A nanobody against a Sel1 repeat protein

The starting design was a 119-residue nanobody seated on a mostly helical surface of a Sel1 repeat-containing protein from Bradyrhizobium erythrophlei. All structures were computer models, and all effects on binding were predicted from them rather than measured. Residues are numbered sequentially along each chain, without an antibody numbering scheme.

Target: MYALGRGVTQNYQEALKLYRLAGAQGNRDALSSIGNLYAMGKGVTRDDNEALKWFRLSAAQGNAHGEHGLGNKYASGTGVGKDIVRAYMWYSLAVAQGNSTSVTSRDYSAAEMTVAQIAQAKAMAAKCKASNYKDCG

Starting design: QVQLVESGGGLVQAGGSLRLSCAASGSDFSLAVMGWYRQAPGKQRELVATISSRGRTKYADSVKGRFTISRDNAKNTVYLQMNSLKPEDTAVYYCRHWQLRDDIVYTYWGQGTQVTVSS

This is the structural model for those sequences.
């Protein structure tokens, strides 16, 4: 009988319940936290499509953690087709809100991009922000 | 765990050349983005050059035409060839590695190697 694995899984399942409650009360970070649990398969079976759904909900409310998570999905192509321009765009929005982890991810993306692609991503980020996250491509 | 070991730093006269090397272990180097940064005394660390996994290179304006970044994936090594060195190139040079793993971009730094350019 090996109880450690069951205890860790149960802790994540309880975290998911708490995040769902907090999300229902308008906690935008809870939405991105749900996305992370699905992306990692913690407390739930890994599901990149479900993770993407929660990251999009969080990002649509301008949440930096949701923007970072959505950027990760476009950078890796998990749940969506790989799109480094969109990854850069979402990371840039998160950086503008002080998400320092997104600086590293944006730098990685930039190294893979042309000058024209970076300009496109910056223009897309500006349009997304100006539309209050209604028009993000 | 990714480990980075820089070598090739030292003292050189203005106008001279140095070649820095950074050997990486603990990752799939062929998929990594590699870079060189430098930090002069009293200044912030600044980007010098990057090379993508596909070989795309980018340079800071202050080093364009004088420095060349390259990679040898068979040896898990990135290089910085520094020509026409100036006293203002004096700094600690750091190797940087970005690794995408499980949807997360990790970054790692070397310990740095001193380059001193005397007039």
């Amino acid at each position: 009988m090996y109880a450690l694995g069951r205890g860790v899984t149960q802790n994540y399942q309880e975290a998911l319940k708490l995040y769902r409650l907090a999300g229902a009360q308008g906690n935008r970070d809870a939405l991105s936290s749900i996305g992370n649990l699905y992306a990692m398969g913690k407390g739930v079976t890994r599901d990149d499509n479900e993770a993407l759904k929660w990251f999009r909900l969080s990002a649509a409310q301008g949440n930096a953690h949701g923007e970072h998570g959505l950027g990760n999905k476009y950078a890796s192509g998990t749940g969506v087709g790989k799109d480094i321009v969109r990854a850069y765009m979402w990371y840039s929005l998160a950086v503008a809100q002080g998400n320092s982890t997104s600086v590293t991810s944006r730098d990685y993306s930039a190294a893979e991009m042309t000058v024209a692609q970076i300009a496109q991503a910056k223009a897309m980020a500006a349009k997304c922000k100006a539309s209050n996250y209604k028009d993000c491509g | 765990q990714v480990q980075l070991v820089e070598s090739g730093g030292g003292l050189v006269q203005a106008g001279g050349s140095l070649r820095l090397s950074c050997a990486a272990s603990g990752s799939d180097f062929s998929l990594a983005v590699m870079g060189w940064y430098r930090q002069a005394p009293g200044k912030q660390r600044e980007l010098v050059a990057t090379i993508s996994s596909r070989g795309r290179t980018k340079y800071a304006d202050s080093v364009k035409g004088r420095f060349t970044i390259s990679r040898d994936n068979a040896k898990n090594t990135v290089y910085l060839q520094m020509n026409s060195l100036k006293p203002e190139d004096t700094a600690v040079y750091y190797c940087r590695h970005w690794q995408l793993r499980d949807d997360i971009v990790y970054t790692y730094w070397g310990q740095g190697t001193q380059v001193t350019v005397s007039s």

CDR3 supplied most of the interface. Its Trp98, Leu100 and Val105, with Val33 of CDR1, gathered around target Tyr108. Binder Arg96 and Asp103 formed salt bridges with target Asp107 and Lys73, respectively, while Lys58 of CDR2 hydrogen-bonded to the target backbone at Ala110 and Met113.

Round 1 evaluated V33I, and the result was a far looser predicted binder than the starting design. Binder Val33 had rested against target Tyr108 and Ala111, whereas the variant could not be placed reliably. Isoleucine adds just one methylene group, which suggests little spare room there.

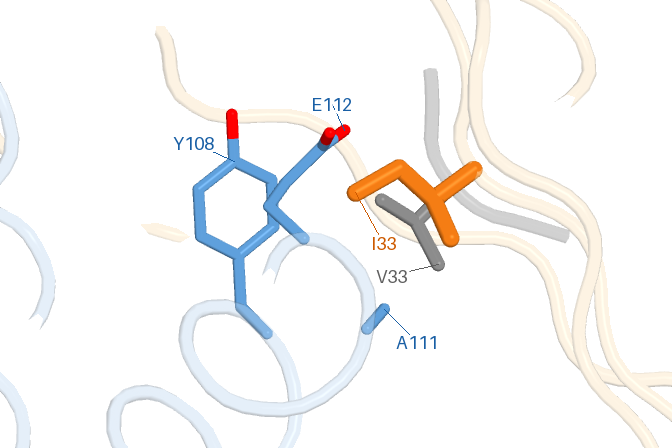
V33I beside target Tyr108, Ala111 and Glu112, with the old side chain gray, the new one orange and target residues blue. Throughout, dashed lines are the polar contacts of just the one model drawn; a bond that most other predictions lack is treated as absent in the text.

In round 2, the R56E, L100F and V105G substitutions greatly reduced predicted affinity. Binder Leu100 had lain against target Ala75, Ser76 and Tyr108, and binder Val105 against target Ser105 and Tyr108. No dependable pose emerged. Enlarging one side chain and removing the other may have spoiled this cluster, although the CDR2 charge reversal near target Glu112 could also have contributed.

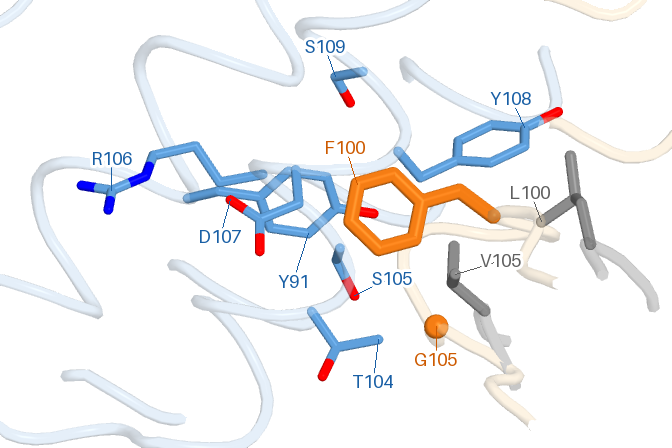
L100F and V105G laid onto the earlier pose, near target Tyr91, Ser105 and Tyr108.

The modelled grip of the round 3 variant, carrying L31V, D103L and T107E, loosened sharply, and its placement was uncertain. Leucine could not reproduce the salt bridge from binder Asp103 to target Lys73, or its hydrogen bonds to target Ser76 and Thr78. T107E also put a charge where the binder had met target Thr104, while binder Leu31 had no stable contact to lose.

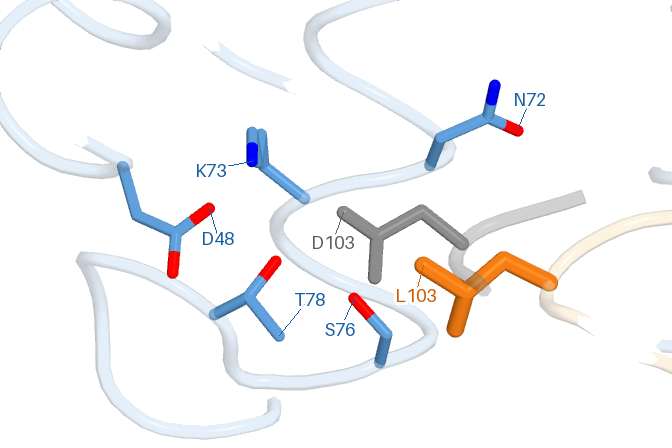
D103L among target Asp48, Asn72, Lys73, Ser76 and Thr78.

For round 4, the mutations were D103E and V105F, and the computed verdict was strongly destabilizing for binding. Glutamate kept the charge that had paired with target Lys73 but lengthened its reach, and phenylalanine added bulk where valine had met target Tyr108. Either might explain why no convincing complex was found.

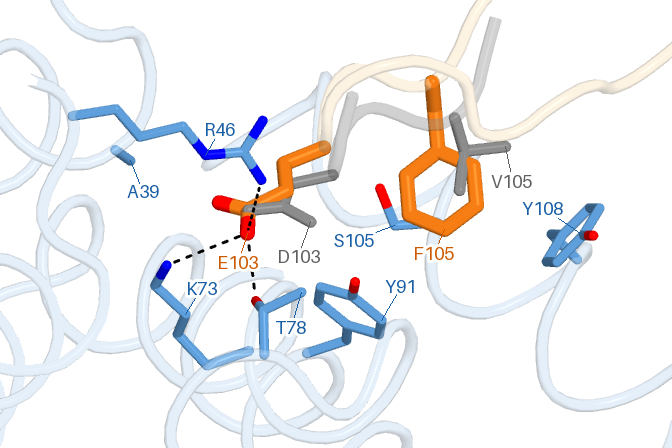
D103E and V105F with target Lys73, Thr78, Tyr91 and Tyr108.

Incorporating S53L, R56N and L100F in round 5 cut expected affinity severely and left the pose unresolved. Binder Ser53 and Arg56 had only grazed the region around target Glu112. The recurrence of L100F suggested that an aromatic ring fitted poorly between target Ala75 and Tyr108, but that mutation was never tested alone.

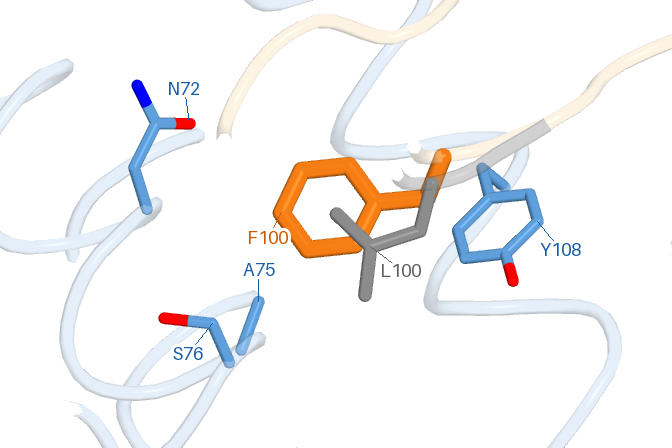
L100F beside target Asn72, Ala75, Ser76 and Tyr108.

Round 6 tested D103N with V105A and gave a much looser predicted binder, with no trustworthy pose. Asparagine removed the charge facing target Lys73, and alanine offered less surface to target Ser105 and Tyr108. Both losses plausibly mattered.

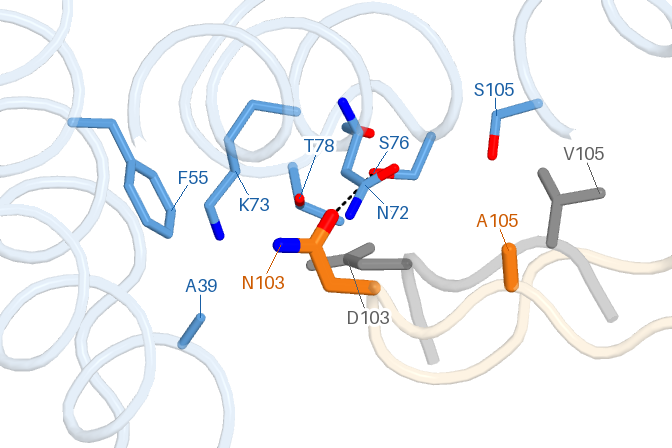
D103N and V105A with target Lys73, Ser76, Thr78 and Ser105.

The S52R substitution of round 7 steeply reduced predicted affinity. Binder Ser52, in CDR2, had lightly brushed target Ala111 and Glu112. Arginine might seem a natural partner for that glutamate, but the variant found no clear seat, perhaps because the long side chain lacked room.

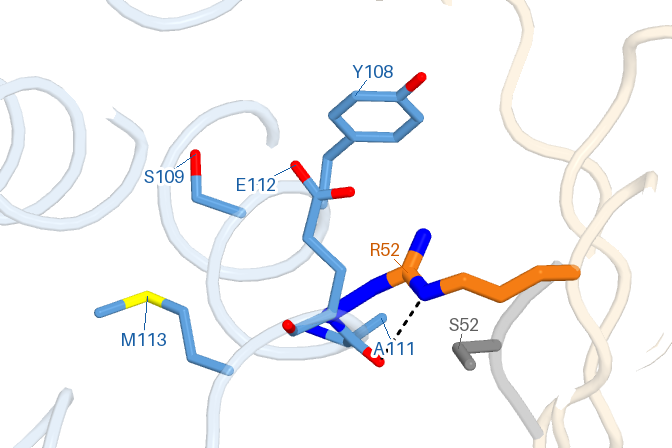
S52R near target Tyr108, Ala111 and Glu112.

In round 8, the modelled grip of the D102G and T107S variant tightened, making it the running best. Binder Asp102 had made no lasting contact, and its replacement just reached target Ser76. Binder Ser107 touched target Thr104 more lightly than threonine had, and binder Asp103 lost a backbone hydrogen bond to target Asn72. These contacts did not explain the gain, though glycine may have relaxed the CDR3 loop.

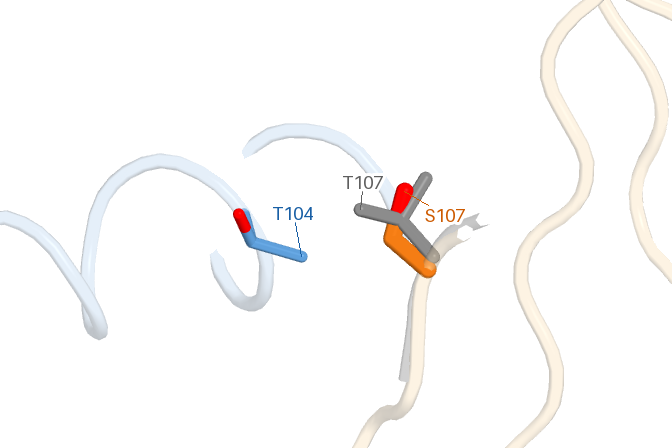
T107S beside target Thr104.

Round 9 brought D103N and V105I, and the prediction was a large destabilization of binding. Binder Ile105 kept valine's contacts and added target Tyr91, but binder Asn103 lost the salt bridge to target Lys73 and only skimmed its neighbors. As in round 6, the negative charge appeared valuable despite the like charge of target Asp48 nearby, although isoleucine could have shared the blame.

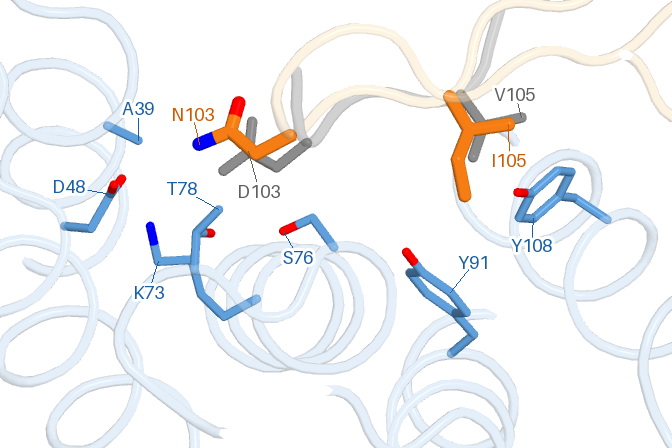
D103N and V105I with target Asp48, Lys73, Tyr91 and Tyr108.

Introducing S52V, W98L and S107L in round 10 lowered expected affinity drastically, leaving no reliable pose. Binder Trp98 had covered target Asp107 and Tyr108 and hydrogen-bonded to the backbone of target Thr104. Leucine lacks both the broad ring and its donor, a likely cost, though the two serines had also become bulkier and nonpolar.

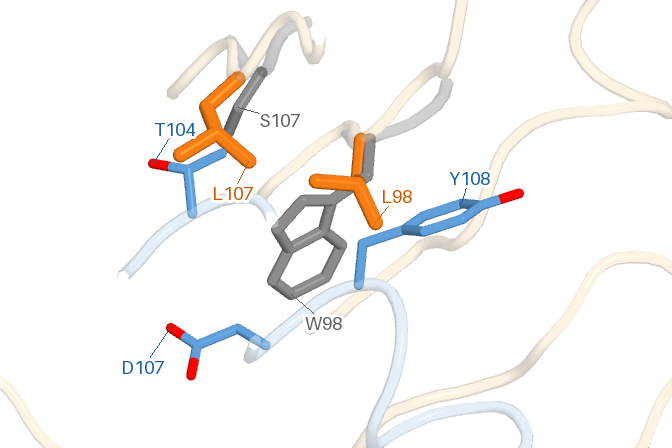
W98L and S107L laid onto the earlier pose, with target Thr104, Asp107 and Tyr108.

Round 11 examined V33A, T57A and R101E, and the result was a tighter predicted binder that became the running best. Binder Ala33 lay against target Glu112 instead of Tyr108 and Ala111. In CDR2, Thr50 now met target Ala111, Ser53 gained a backbone hydrogen bond to target Glu112, and Arg56 settled against target Thr114. The smaller residue may have let CDR2 approach more closely. Binder positions 57 and 101 made no persistent contact before or after, but indirect effects could not be excluded.

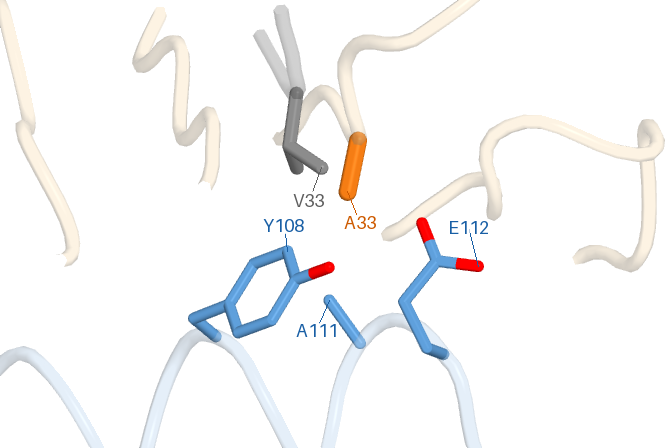
V33A beside target Tyr108, Ala111 and Glu112.

In round 12, the L100V substitution greatly reduced computed affinity. Binder Leu100 had spanned target Ala75, Ser76 and Tyr108, whereas valine reached only the tyrosine. A new contact between binder Ala33 and that ring did not compensate. This single mutation suggested that hydrophobicity was insufficient without leucine's reach.

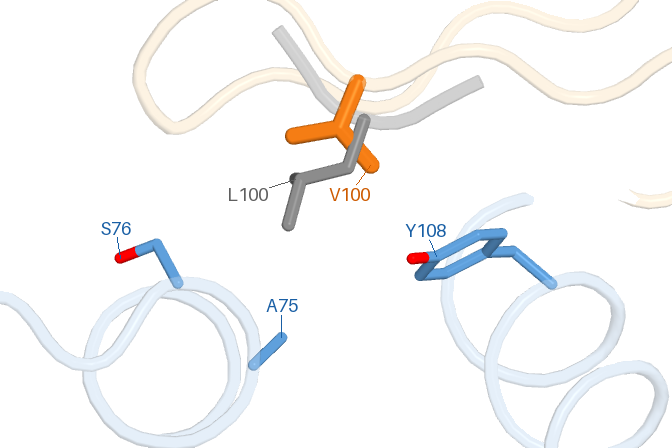
L100V with target Ala75, Ser76 and Tyr108.

Round 13 applied S52R to the newer running best, and the modelled grip loosened severely. Binder Ser52 had by then come to rest against target Glu112, and arginine again left the complex ill defined, strengthening the inference of a cramped site.

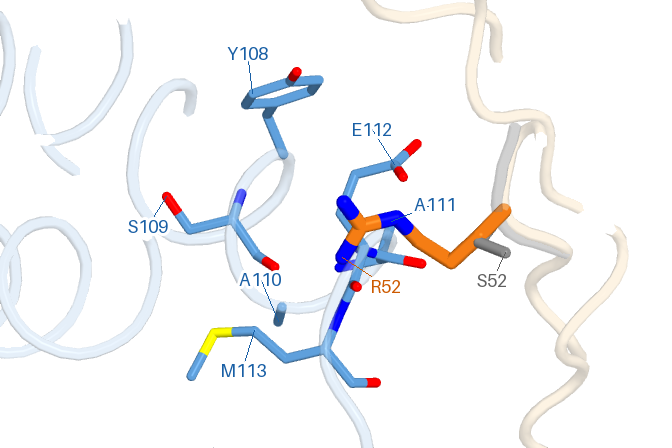
S52R laid onto the earlier pose, with target residues Tyr108 to Met113.

For round 14, the mutations were A32H, S53T and R56N, and the computed verdict was destabilizing for binding. Binder His32, like alanine, scarcely reached target Glu112, while binder Thr53 preserved the hydrogen bonds to it. Binder Asn56, however, lost arginine's contact with target Thr114. That loss may have outweighed gains elsewhere, including a backbone hydrogen bond between binder Ala33 and target Glu112.

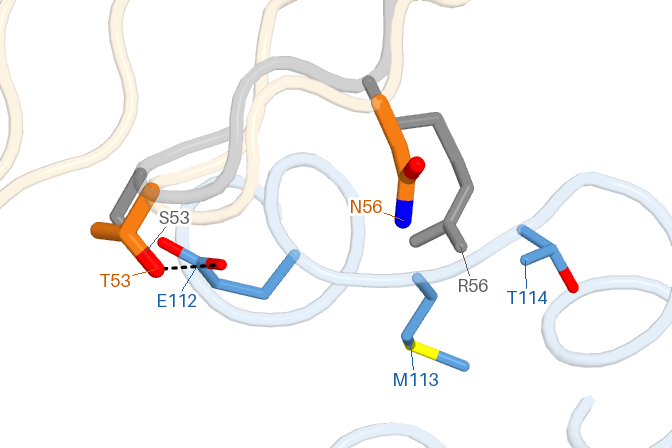
S53T and R56N near target Glu112, Met113 and Thr114.

Incorporating A33L, R96K and S107I in round 15 sharply reduced predicted affinity, and no credible pose remained. Leucine probably crowded the spot where binder Ala33 had met target Glu112, echoing round 1. Lysine may also have paired less well than arginine with target Asp107, and isoleucine added bulk near target Thr104.

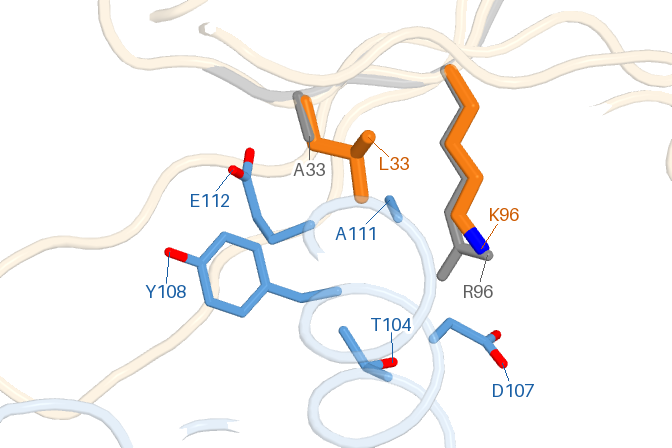
A33L and R96K laid onto the earlier pose, with target Asp107, Tyr108 and Glu112.

Round 16 assessed I104T, which gave a tighter predicted binder and was kept. Neither residue at this CDR3 position held a steady contact with the target, so the contacts offered no explanation. A smaller, more polar side chain may simply have suited the loop.

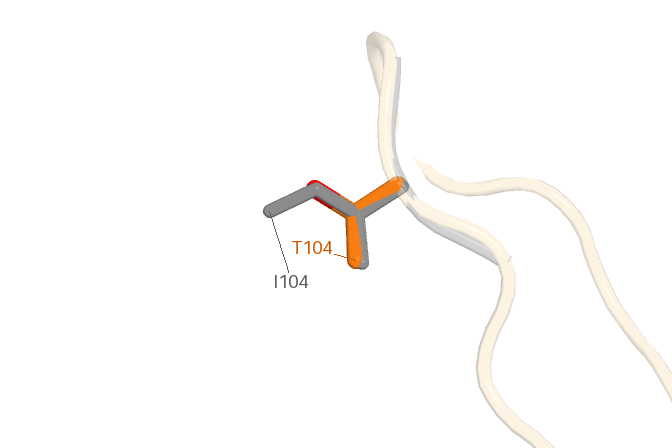
I104T, with no target residue close enough to be drawn.

The best design overall combined V33A, T57A, R101E, D102G, I104T and T107S. It was predicted to bind far better than the start, through a confidently modelled interface.

Final design: QVQLVESGGGLVQAGGSLRLSCAASGSDFSLAAMGWYRQAPGKQRELVATISSRGRAKYADSVKGRFTISRDNAKNTVYLQMNSLKPEDTAVYYCRHWQLEGDTVYSYWGQGTQVTVSS

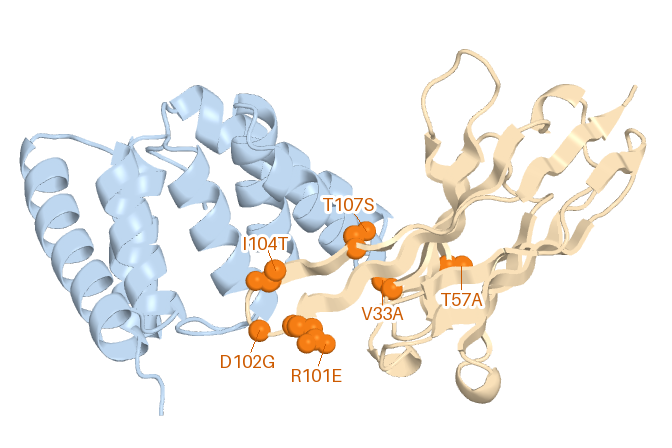
The whole final complex, with the target pale blue, the binder pale orange and side chains that differ from the start as orange spheres.

For this target, the predictions favored a binder that surrounded target Tyr108 with a broad tryptophan at 98, a leucine at 100 long enough to reach target Ala75 and Ser76, and a compact valine at 105. Around that core they favored binder Arg96 opposite target Asp107, binder Asp103 opposite target Lys73, and binder Lys58 donating hydrogen bonds to the target backbone. Near target Glu112 and Thr114, the preferred binder had small residues at 33 and 52, a hydroxyl at 53 and arginine at 56.

The clearest things to avoid, each shown by a single mutation, were added bulk at binder position 33, arginine at 52 and a shorter side chain at 100. Every variant that altered binder position 96, 98, 103 or 105 also fared far worse, though always alongside other mutations. The predicted gains came from keeping that core and placing smaller side chains around it.